User: The binder covers a largely helical face of its target, a DNA-binding ferritin-like protein from Chthonomonas calidirosea. That face mixes greasy side chains with charged and polar ones. The binder is a nanobody of 113 residues, numbered straight along the chain shown.
Target sequence: MELYPTHNDLPQATREQIIELLNARLADAIDLYTQTKQAHWNVKGPAFIALHELFDQVAEAVEDYADLLAERAVQLGGVALGTARVAAEKSSLYEYPLSITTGRESASASR
Starting binder: EVQLVESGGGVVQPGGSLRLSCVASRISDGILLMAWYRQTPGNQRDWLATILVDGRTFYADSVKGRFTVSRDNAKNTVYLQMNSLRPEDTALYYCRDDLRGYWGQGTLVTVSS

The two are predicted to dock like this:
């Protein structure tokens, strides 16, 4: 498999630190995905249709990004750590307030 | 669909210095994992240095102490400062988004008297 068409071996210590970063960002991506879907399911107000579609598009992009991070970590010889419980423990994101239902608040909080 | 543009290559005498730049565009999440490589004719591209979004850096033994990678997140730009250049550093230098696998077009560095 032509995974790295460059130097045969990155040093193991270097790969480990890259894998750590990738898994930290994977946790953020999984968390963001669920928060974006939460906003998508609960948006209300006069801009509902536009925000509903926007949140769904963002969720799809975040899902693709999570896959990219996970696959890269595995390609470097690591294990992708993408379960919901790992994401809840390791994510650096702020919690999306579960009571938010207005369009303006939902868009702001999802940032 | 990341686009990477290297610049700063040129001709320099042994012992001299050059600073390469790599400007990234069409990246929504910034530069997470960027690396520099070089290629001489007839050979594979060799890894030189990696810089992570949090500023951690890593170097191949062949350039450690002579090359320094850095980044400017506001400009989506990564730099390679090359000091104490030697004739064997003559190569086409590439930046790569190592997360997505996209390469720049390369910038030529020639070290000769």
């Amino acid at each position: 498999m032509e995974l790295y068409p460059t130097h045969n071996d990155l040093p193991q210590a270097t790969r480990e630190q890259i894998i750590e970063l990738l898994n930290a960002r994977l946790a953020d991506a999984i968390d963001l995905y669920t928060q974006t879907k939460q906003a998508h399911w609960n948006v209300k107000g006069p801009a509902f249709i536009a925000l509903h579609e926007l949140f769904d598009q963002v969720a799809e992009a975040v899902e693709d990004y999570a896959d990219l991070l996970a696959e890269r970590a595995v390609q470097l010889g690591g294990v992708a750590l993408g379960t919901a419980r790992v994401a809840a423990e390791k994510s650096s994101l702020y919690e999306y307030p579960l009571s938010i239902t207005t369009g303006r608040e939902s868009a702001s909080a999802s940032r | 669909e990341v686009q990477l543009v290297e610049s700063g290559g040129g001709v320099v005498q042994p012992g001299g210095s050059l600073r390469l730049s790599c400007v990234a565009s069409r990246i929504s999440d910034g530069i997470l994992l960027m690396a520099w490589y070089r290629q001489t004719p007839g050979n594979q591209r060799d890894w030189l240095a990696t810089i992570l979004v949090d500023g951690r850096t890593f170097y191949a033994d062949s350039v450690k102490g002579r090359f320094t990678v850095s980044r400017d997140n506001a400009k989506n730009t990564v730099y390679l400062q090359m000091n104490s250049l030697r004739p064997e550093d003559t190569a086409l230098y590439y930046c790569r988004d190592d997360l997505r696998g996209y390469w720049g077009q390369g910038t030529l560095v020639t070290v000769s008297s």
How does the starting binder sit on that surface?

Advisor: All three CDRs take part. In CDR1, binder Asp29 lies against target Tyr65, Leu32 against Leu21 and Arg25, and Leu33 against Ile18. In CDR2, Leu52 and Val53 both cover target Leu21, Arg56 hydrogen-bonds to Gln17 and forms a salt bridge with Glu20, and Phe58 covers Thr14 and Gln17. In CDR3, Leu99 nestles among target Tyr65, Leu68, Leu69 and Arg72, Asp98 makes a backbone hydrogen bond to Arg72, and Arg96 sits near that same arginine, like charge facing like. Framework Trp47 and Trp103 touch target Leu10 and Pro11, and Pro5, respectively. Structures and binding verdicts alike come from computation; nothing here has been measured.

User: Start with p.Asp98Thr in CDR3. The old residue's backbone bonds to target Arg72. Can this change be regarded as beneficial for predicted engagement of the target?

Advisor: No, it is predicted to be detrimental, by a large margin, so the starting design remains the running best. The model no longer places residue 98 with confidence. Threonine lacks aspartate's negative charge, which probably suits the neighborhood of the target's positive Arg72.

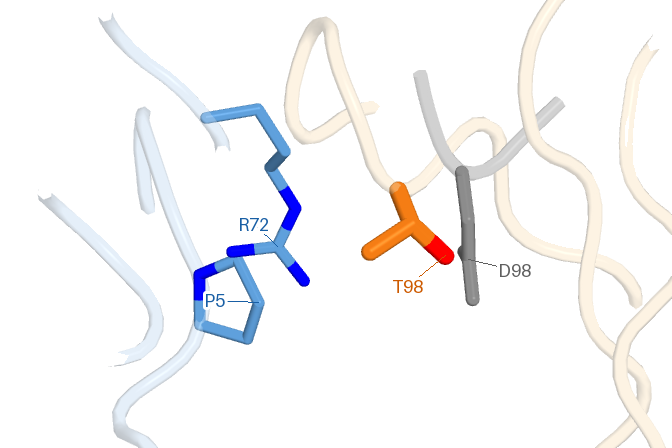
Close-up of p.Asp98Thr near target Pro5 and Arg72, with the old side chain in gray, the new one in orange and the target's residues in blue. In every panel, a dashed line is a polar contact in that particular model; the text follows the consensus of the predictions, so the two can differ.

User: Next come three changes together: p.Val53Phe and p.Phe58Ser in CDR2, and p.Arg96Glu in CDR3. Val53 covers target Leu21, Phe58 covers Thr14 and Gln17, and Arg96 sits near Arg72. Can I order this set without worrying about losing predicted binding?

Advisor: No, predicted binding likely drops, and steeply. The running best is unchanged. None of the three new residues gets a reliable position. One plausible contributor is serine, which is small and polar where phenylalanine offered a broad greasy surface, but the trial cannot separate the three.

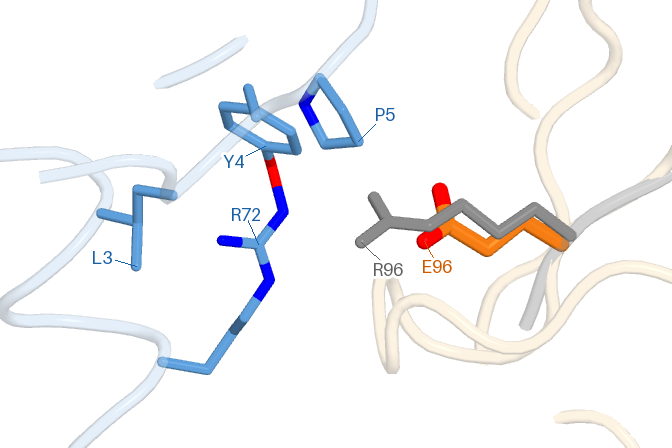
The p.Arg96Glu change laid onto the earlier design's pose, near target Tyr4, Pro5 and Arg72.

User: What about p.Arg56Ser in CDR2 with p.Arg96Thr and p.Asp98Gly in CDR3? Arg56 pairs with target Gln17 and Glu20, while Arg96 and Asp98 both lie by Arg72. After these changes, is the binder predicted to bind more or less avidly?

Advisor: Far less avidly, by the prediction, and the set is not carried forward. The model cannot settle the altered residues against the target. Serine has no positive charge to offer Glu20, which may be part of the loss; how much each change contributes is unknown.

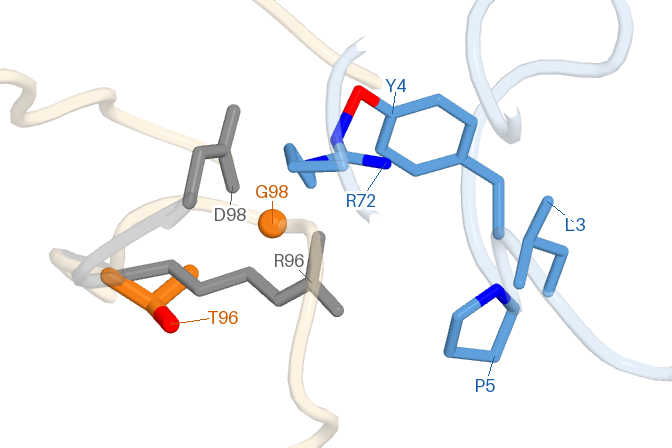
The p.Arg96Thr and p.Asp98Gly changes laid onto the earlier design's pose, near target Tyr4, Pro5 and Arg72.

User: Now p.Leu52Lys and p.Val53Leu in CDR2, plus p.Arg100Trp in CDR3. Leu52 and Val53 rest on target Leu21; Arg100 only grazes Tyr65 and Leu68. If the set were adopted, would it be worth keeping for predicted binding?

Advisor: No, predicted binding declines sharply with it, and the running best stands. No dependable contacts emerge at the three positions. Lysine brings a charge to greasy Leu21, a likely mismatch, though the other two changes could also matter.

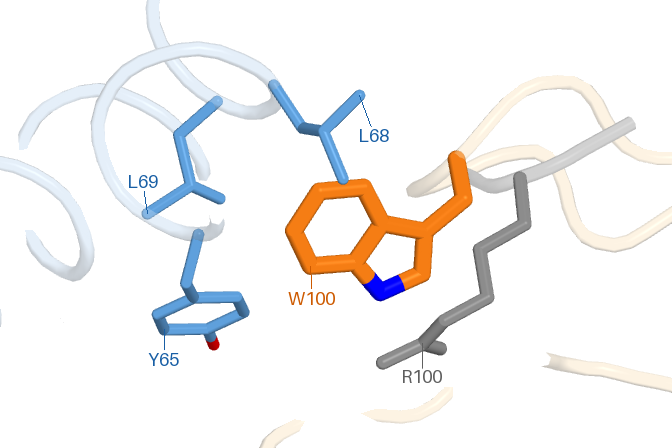
Close-up of p.Arg100Trp near target Tyr65, Leu68 and Leu69.

User: Consider three CDR3 changes: p.Arg96Lys, p.Asp98Asn and p.Leu99Ile. Arg96 and Asp98 neighbor target Arg72, and Leu99 fills the area around Tyr65, Leu68, Leu69 and Arg72. Can they be regarded as beneficial for predicted engagement?

Advisor: No, they are predicted to be strongly detrimental together, and the starting design is retained. The model gives no trustworthy placement for any of them. Lysine keeps arginine's positive charge and isoleucine stays greasy, so asparagine's missing negative charge is a reasonable suspect, but only a suspect.

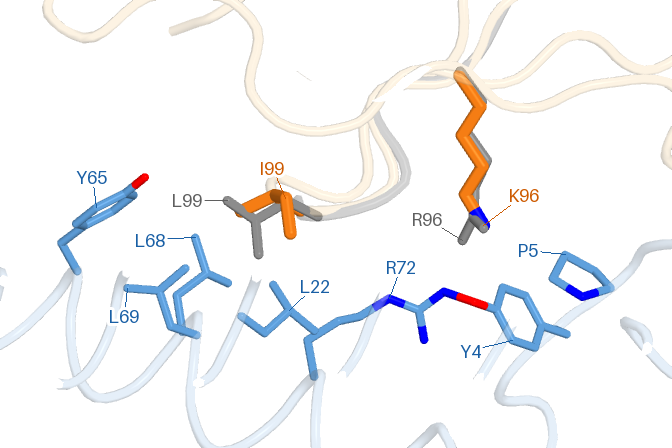
The p.Leu99Ile and p.Arg96Lys changes laid onto the earlier design's pose, near target Tyr65, Leu68, Leu69 and Arg72.

User: p.Thr50Asn is a single change in CDR2. Thr50 makes only marginal contact with target Ile18. Can I order it without worrying about losing predicted binding?

Advisor: Yes, predicted binding should hold steady. It offers no clear gain, so the change is not carried forward. Asn50 lightly meets target Leu10 as well as Ile18, and binder Asp98 gains a salt bridge with Arg72. The likely reason for so little effect is that this position touches the target only at its margin.

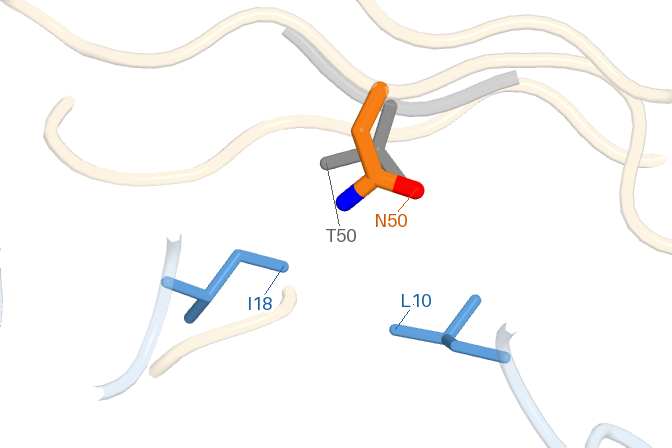
Close-up of p.Thr50Asn near target Leu10 and Ile18.

User: Next, p.Arg56Tyr in CDR2 joins p.Arg96Gly and p.Asp98Leu in CDR3. The old Arg56 engages target Gln17 and Glu20; the other two residues sit beside Arg72. Is the result predicted to bind more or less avidly?

Advisor: Much less avidly, it is predicted, and the running best does not change. The three replacements have no clear resting place in the model. Together they strip out every charge at these positions, including those facing target Glu20 and Arg72, which may explain the drop without showing which loss matters most.

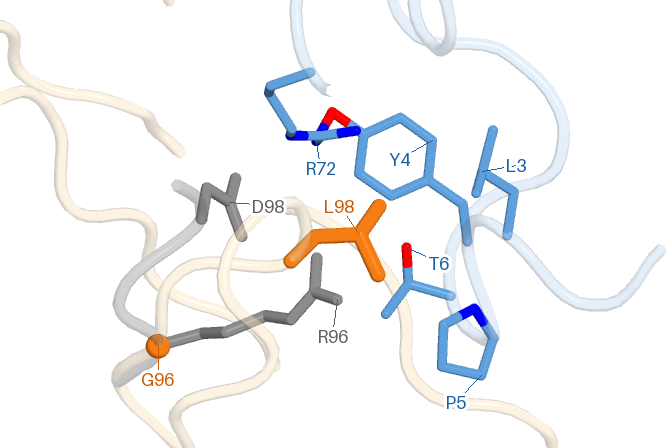
The p.Asp98Leu and p.Arg96Gly changes laid onto the earlier design's pose, near target Tyr4, Pro5 and Arg72.

User: Here the changes span all three CDRs: p.Asp29Leu, p.Arg56His and p.Asp98Glu. Asp29 touches target Tyr65, Arg56 engages Gln17 and Glu20, and Asp98 bonds through its backbone to Arg72. Would the set be worth keeping for predicted binding?

Advisor: No, predicted binding falls heavily with it, so it is set aside. The contacts at all three sites become uncertain. Histidine is usually less positively charged than arginine, so it may answer Glu20 more weakly. Glutamate keeps aspartate's charge but is longer, and its own effect cannot be read here.

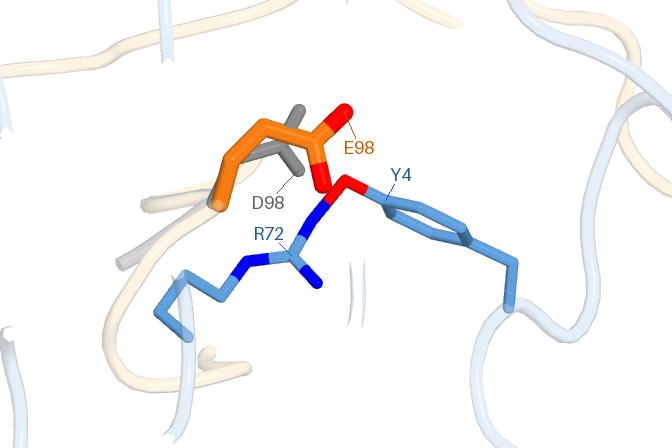
The p.Asp98Glu change laid onto the earlier design's pose, near target Tyr4 and Arg72.

User: Take p.Leu52Lys on its own. The CDR2 leucine covers target Leu21. Can this change be regarded as beneficial for predicted engagement?

Advisor: No, it is predicted to be detrimental, and the loss is large. The running best stays put. Lys52 finds no secure position in the model. A charged side chain probably sits poorly against greasy Leu21. Because this change stands alone, it shows that Lys52 is enough by itself to undo the predicted binding.

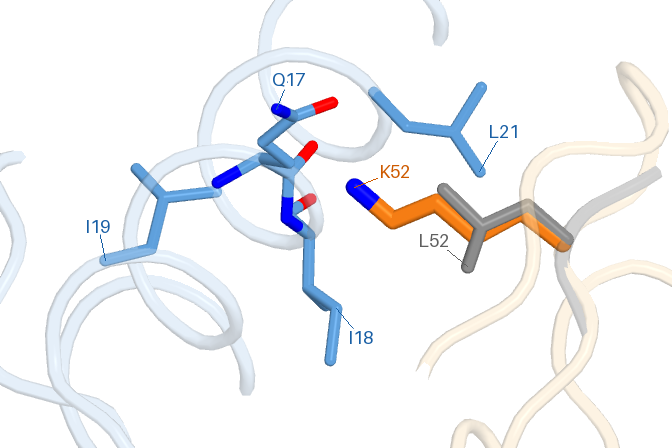
The p.Leu52Lys change laid onto the earlier design's pose, near target Gln17, Ile18 and Leu21.

User: Now p.Leu33Arg in CDR1, p.Phe58Leu in CDR2 and p.Asp98Ser in CDR3. Leu33 meets target Ile18, Phe58 covers Thr14 and Gln17, and Asp98 bonds to Arg72 through its backbone. Can I order these without worrying about losing predicted binding?

Advisor: No, predicted binding likely drops a long way, and the starting design remains the reference. The model offers no convincing position for the new side chains. Arg33 would bring a charge to greasy Ile18, a plausible problem, but blame cannot be assigned among the three.

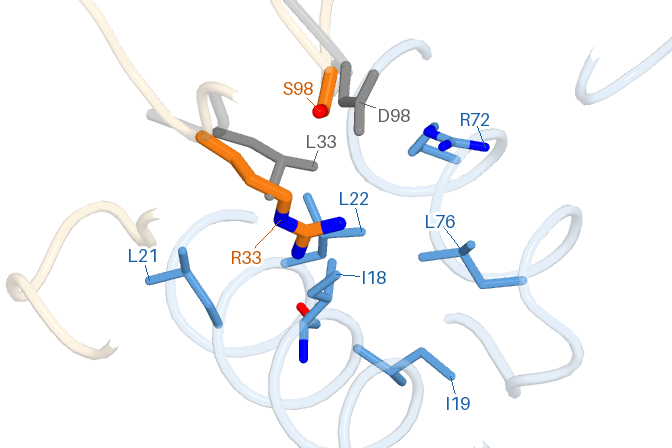
The p.Leu33Arg and p.Asp98Ser changes laid onto the earlier design's pose, near target Ile18, Leu22 and Arg72.

User: Try larger aromatic residues: p.Leu32Phe in CDR1 with p.Asp98Tyr and p.Leu99Tyr in CDR3. Leu32 rests on target Leu21 and Arg25, Asp98 bonds to Arg72, and Leu99 sits among Tyr65, Leu68, Leu69 and Arg72. Is predicted binding more or less avid?

Advisor: Far less avid, according to the prediction, and nothing is carried forward. The interface is left without a clear arrangement at these sites. Three bulkier side chains at once may crowd the surface, though the trial does not isolate any of them.

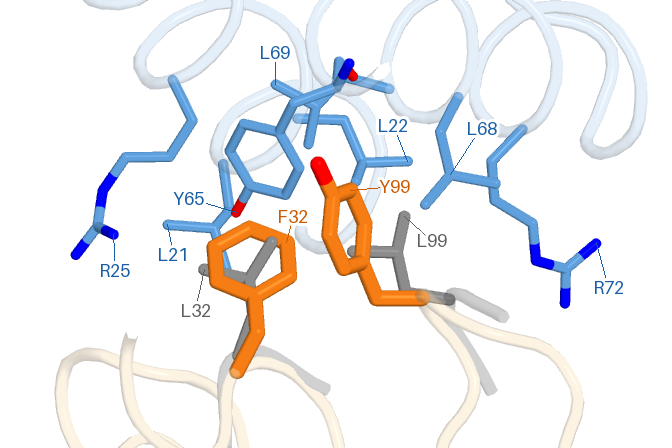
The p.Leu99Tyr and p.Leu32Phe changes laid onto the earlier design's pose, near target Leu21, Arg25, Tyr65 and Leu69.

User: p.Phe58Val is a lone change in CDR2, where the phenylalanine covers target Thr14 and Gln17. If adopted, would it be worth keeping for predicted binding?

Advisor: No, predicted binding declines markedly with it, and the running best is kept. Val58 has no well-defined contacts in the model. Valine is greasy too, but much smaller, so it probably covers too little of the target here.

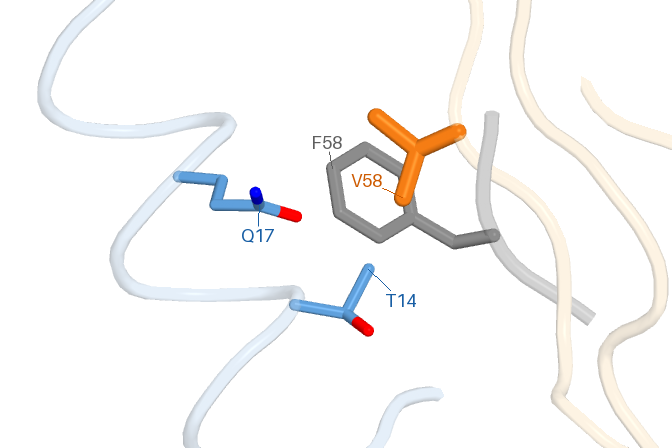
Close-up of p.Phe58Val near target Thr14 and Gln17.

User: Another trio is p.Leu32Glu in CDR1 with p.Arg56Asp and p.Phe58Leu in CDR2. Leu32 covers target Leu21 and Arg25, Arg56 engages Gln17 and Glu20, and Phe58 covers Thr14 and Gln17. Can it be regarded as beneficial for predicted engagement?

Advisor: No, the set is predicted to be detrimental by a wide margin, and it is dropped. The model commits to no position for the three residues. Asp56 would present a negative charge to negative Glu20, a likely source of repulsion, but the separate effects stay hidden.

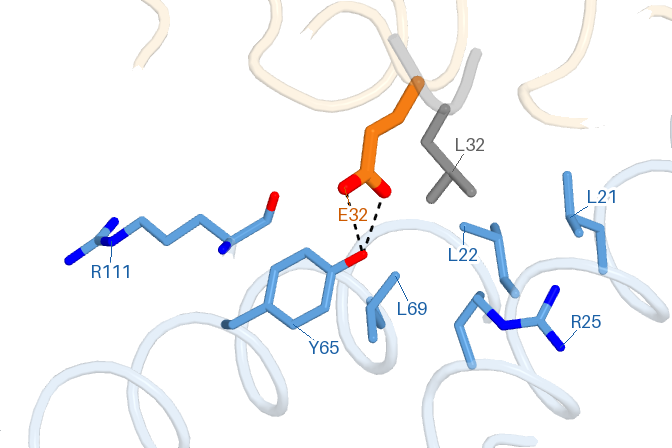
Close-up of p.Leu32Glu near target Leu21, Arg25 and Tyr65.

User: Turn to p.Asp29Phe in CDR1, made alone. The aspartate lies against target Tyr65. Can I order it without worrying about losing predicted binding?

Advisor: Yes, predicted binding should improve, and clearly. The design with Phe29 becomes the new running best. Phe29 still meets target Tyr65 and now reaches Ala61 and Val62 too. A large, greasy aromatic ring probably suits this patch better than a small charged side chain.

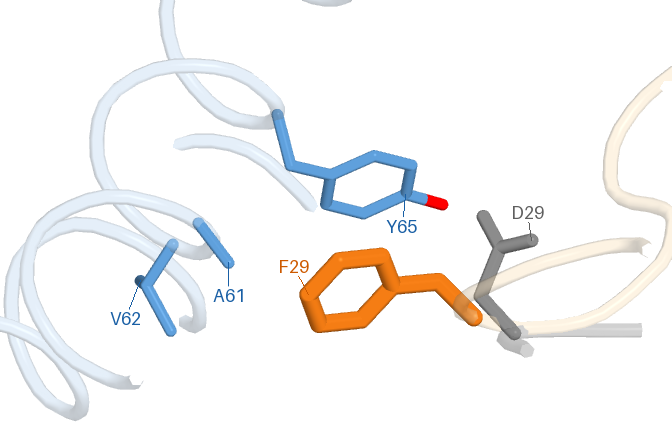
Close-up of p.Asp29Phe near target Ala61, Val62 and Tyr65.

User: Onto that design go p.Leu33Ile in CDR1, p.Phe58Leu in CDR2 and p.Gly101Leu in CDR3. Leu33 meets target Ile18, Phe58 covers Thr14 and Gln17, and Gly101 has no steady contact. Is the binder predicted to bind more or less avidly?

Advisor: More avidly, it is predicted, by a clear step, and all three changes are carried forward. Ile33 touches target Leu22 as well as Ile18, Leu58 keeps Thr14 and Gln17 covered, and Leu101 now lies on Arg72. Elsewhere, Trp47 gains Thr14, and Asp98 adds a salt bridge with Arg72. The wider contact may account for the gain, but no single change can claim it.

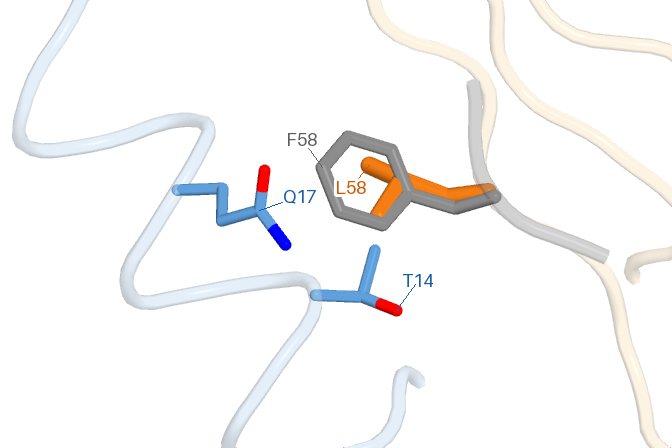
Close-up of p.Phe58Leu near target Thr14 and Gln17.

User: From this new running best, take p.Phe29Tyr in CDR1 with p.Arg96Leu and p.Leu99Val in CDR3. Phe29 covers target Ala61, Val62 and Tyr65, Arg96 sits near Arg72, and Leu99 fills the space around Tyr65, Leu68, Leu69 and Arg72. Would the set be worth keeping for predicted binding?

Advisor: No, predicted binding declines with it, though not as drastically as in the large losses. The running best stands. Tyr29 keeps only target Tyr65, Leu96 has no steady contact, and Val99 merely grazes Leu22, Leu68, Leu69 and Arg72. Ile33 does gain Leu21. The thinner contact at 29 and 99 may explain the decline, without saying which matters more.

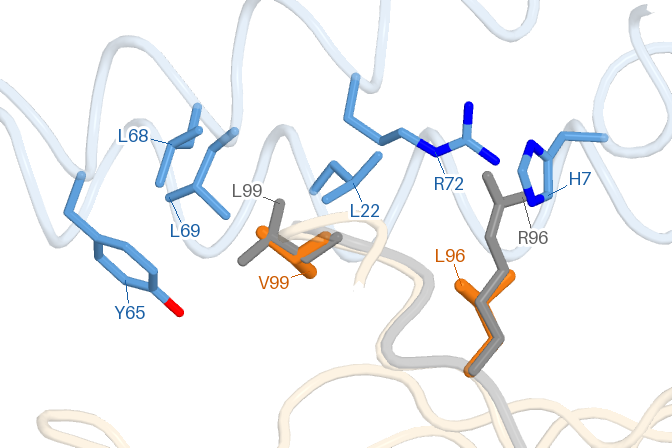
Close-up of p.Leu99Val and p.Arg96Leu near target Leu22, Leu68, Leu69 and Arg72.

User: Next, p.Phe29Leu in CDR1 joins p.Asp98Asn and p.Arg100Pro in CDR3. Phe29 covers target Ala61, Val62 and Tyr65; Asp98 has both its backbone bond and its salt bridge to Arg72; Arg100 skims Tyr65 and Leu68. Can the set be regarded as beneficial for predicted engagement?

Advisor: No, it is predicted to be severely detrimental, and the running best is unchanged. The model cannot fix the new residues in place. Asparagine cannot keep the salt bridge to Arg72, a probable contributor, but Leu29 and Pro100 are changed at the same time.

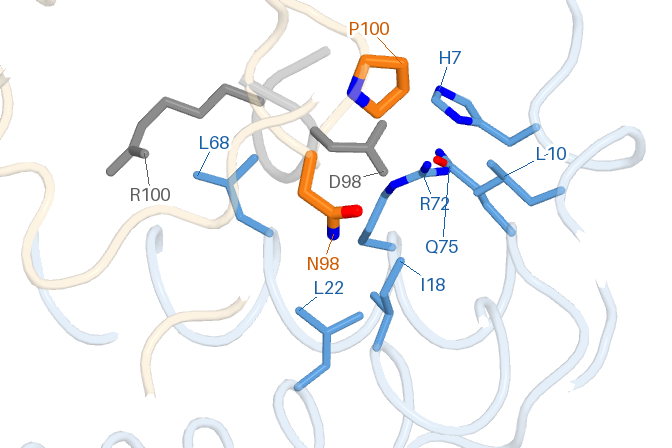
The p.Asp98Asn and p.Arg100Pro changes laid onto the earlier design's pose, near target Leu68, Arg72 and Gln75.

User: Then consider p.Asp98Asn alone, with the same backbone bond and salt bridge to target Arg72 at stake. Can I order it without worrying about losing predicted binding?

Advisor: No, predicted binding likely drops, plainly but not drastically. Asp98 is retained. Asn98 only brushes target Arg72. Leu99 picks up a backbone hydrogen bond to that arginine, and Arg96 no longer crowds it, yet neither compensates. Asparagine is close to aspartate in size but carries no charge, so the lost salt bridge is the likely reason.

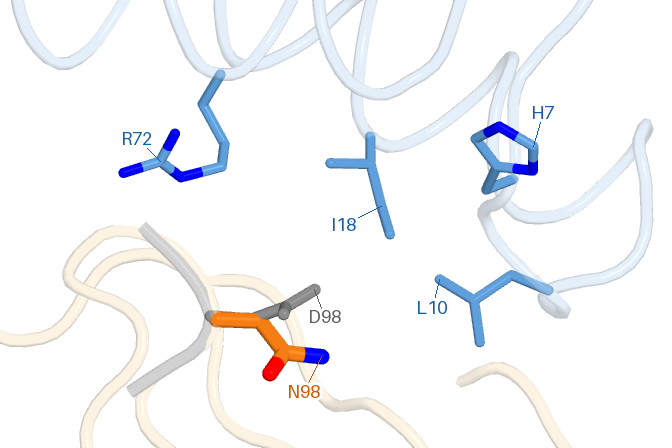
Close-up of p.Asp98Asn near target Leu10, Ile18 and Arg72.

User: And p.Arg96Leu alone? This CDR3 arginine faces target Arg72 with the same charge. Is the binder predicted to bind more or less avidly?

Advisor: Apparently neither; predicted binding looks unchanged, and the change is not adopted. Leu96 makes no steady contact with the target. Removing a like charge might be expected to help, but the arginine's proximity to Arg72 probably costs little here. It also suggests that Leu96 is not what weakened the earlier set with Tyr29 and Val99.

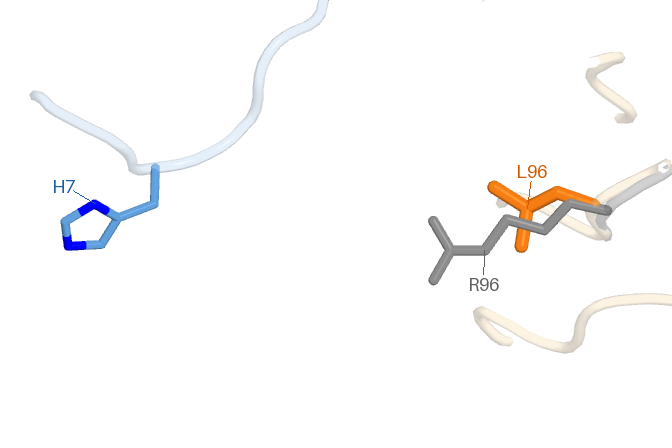
Close-up of p.Arg96Leu near target His7.

User: Which design comes out best overall?

Advisor: The one carrying Phe29, Ile33, Leu58 and Leu101, predicted to bind far better than the starting design.
Best design: EVQLVESGGGVVQPGGSLRLSCVASRISFGILIMAWYRQTPGNQRDWLATILVDGRTLYADSVKGRFTVSRDNAKNTVYLQMNSLRPEDTALYYCRDDLRLYWGQGTLVTVSS

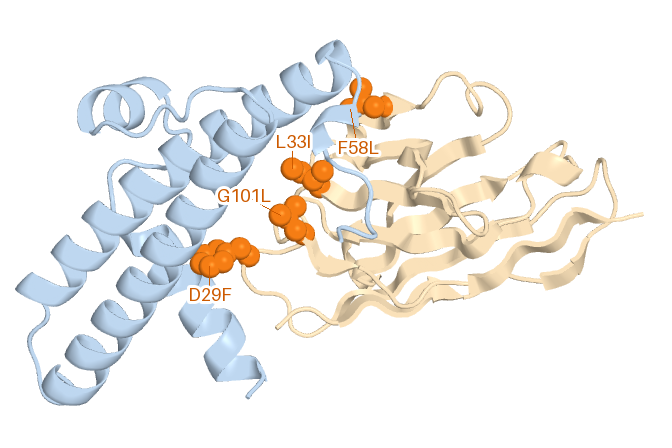
The whole final complex, with the target in pale blue, the binder in pale orange and the side chains that differ from the start as orange spheres.

User: What, then, does this target want from a binder?

Advisor: The predictions favor a greasy surface with a few well-placed charges. At 29, they favor phenylalanine over aspartate, to cover target Ala61, Val62 and Tyr65; tyrosine and leucine appear only in losing sets, so their own effects remain open. At 52, keep leucine on Leu21 and avoid lysine. At 58, a sizable greasy residue looks best: valine alone loses heavily, while leucine belongs to the winning set but also to two losing ones, so its fit may depend on its partners.

At 98, keep aspartate for Arg72. Threonine and asparagine each lose on their own, and no other replacement appears in a winning set. Arg56, paired with Glu20, and the greasy residues Leu32, Val53 and Leu99 look worth keeping, but they were never changed alone, so that advice is tentative. Ile33 and Leu101 come with a gain they share with Leu58. Positions 50 and 96 look tolerant, at least to asparagine and leucine respectively, and are less promising places to seek improvement.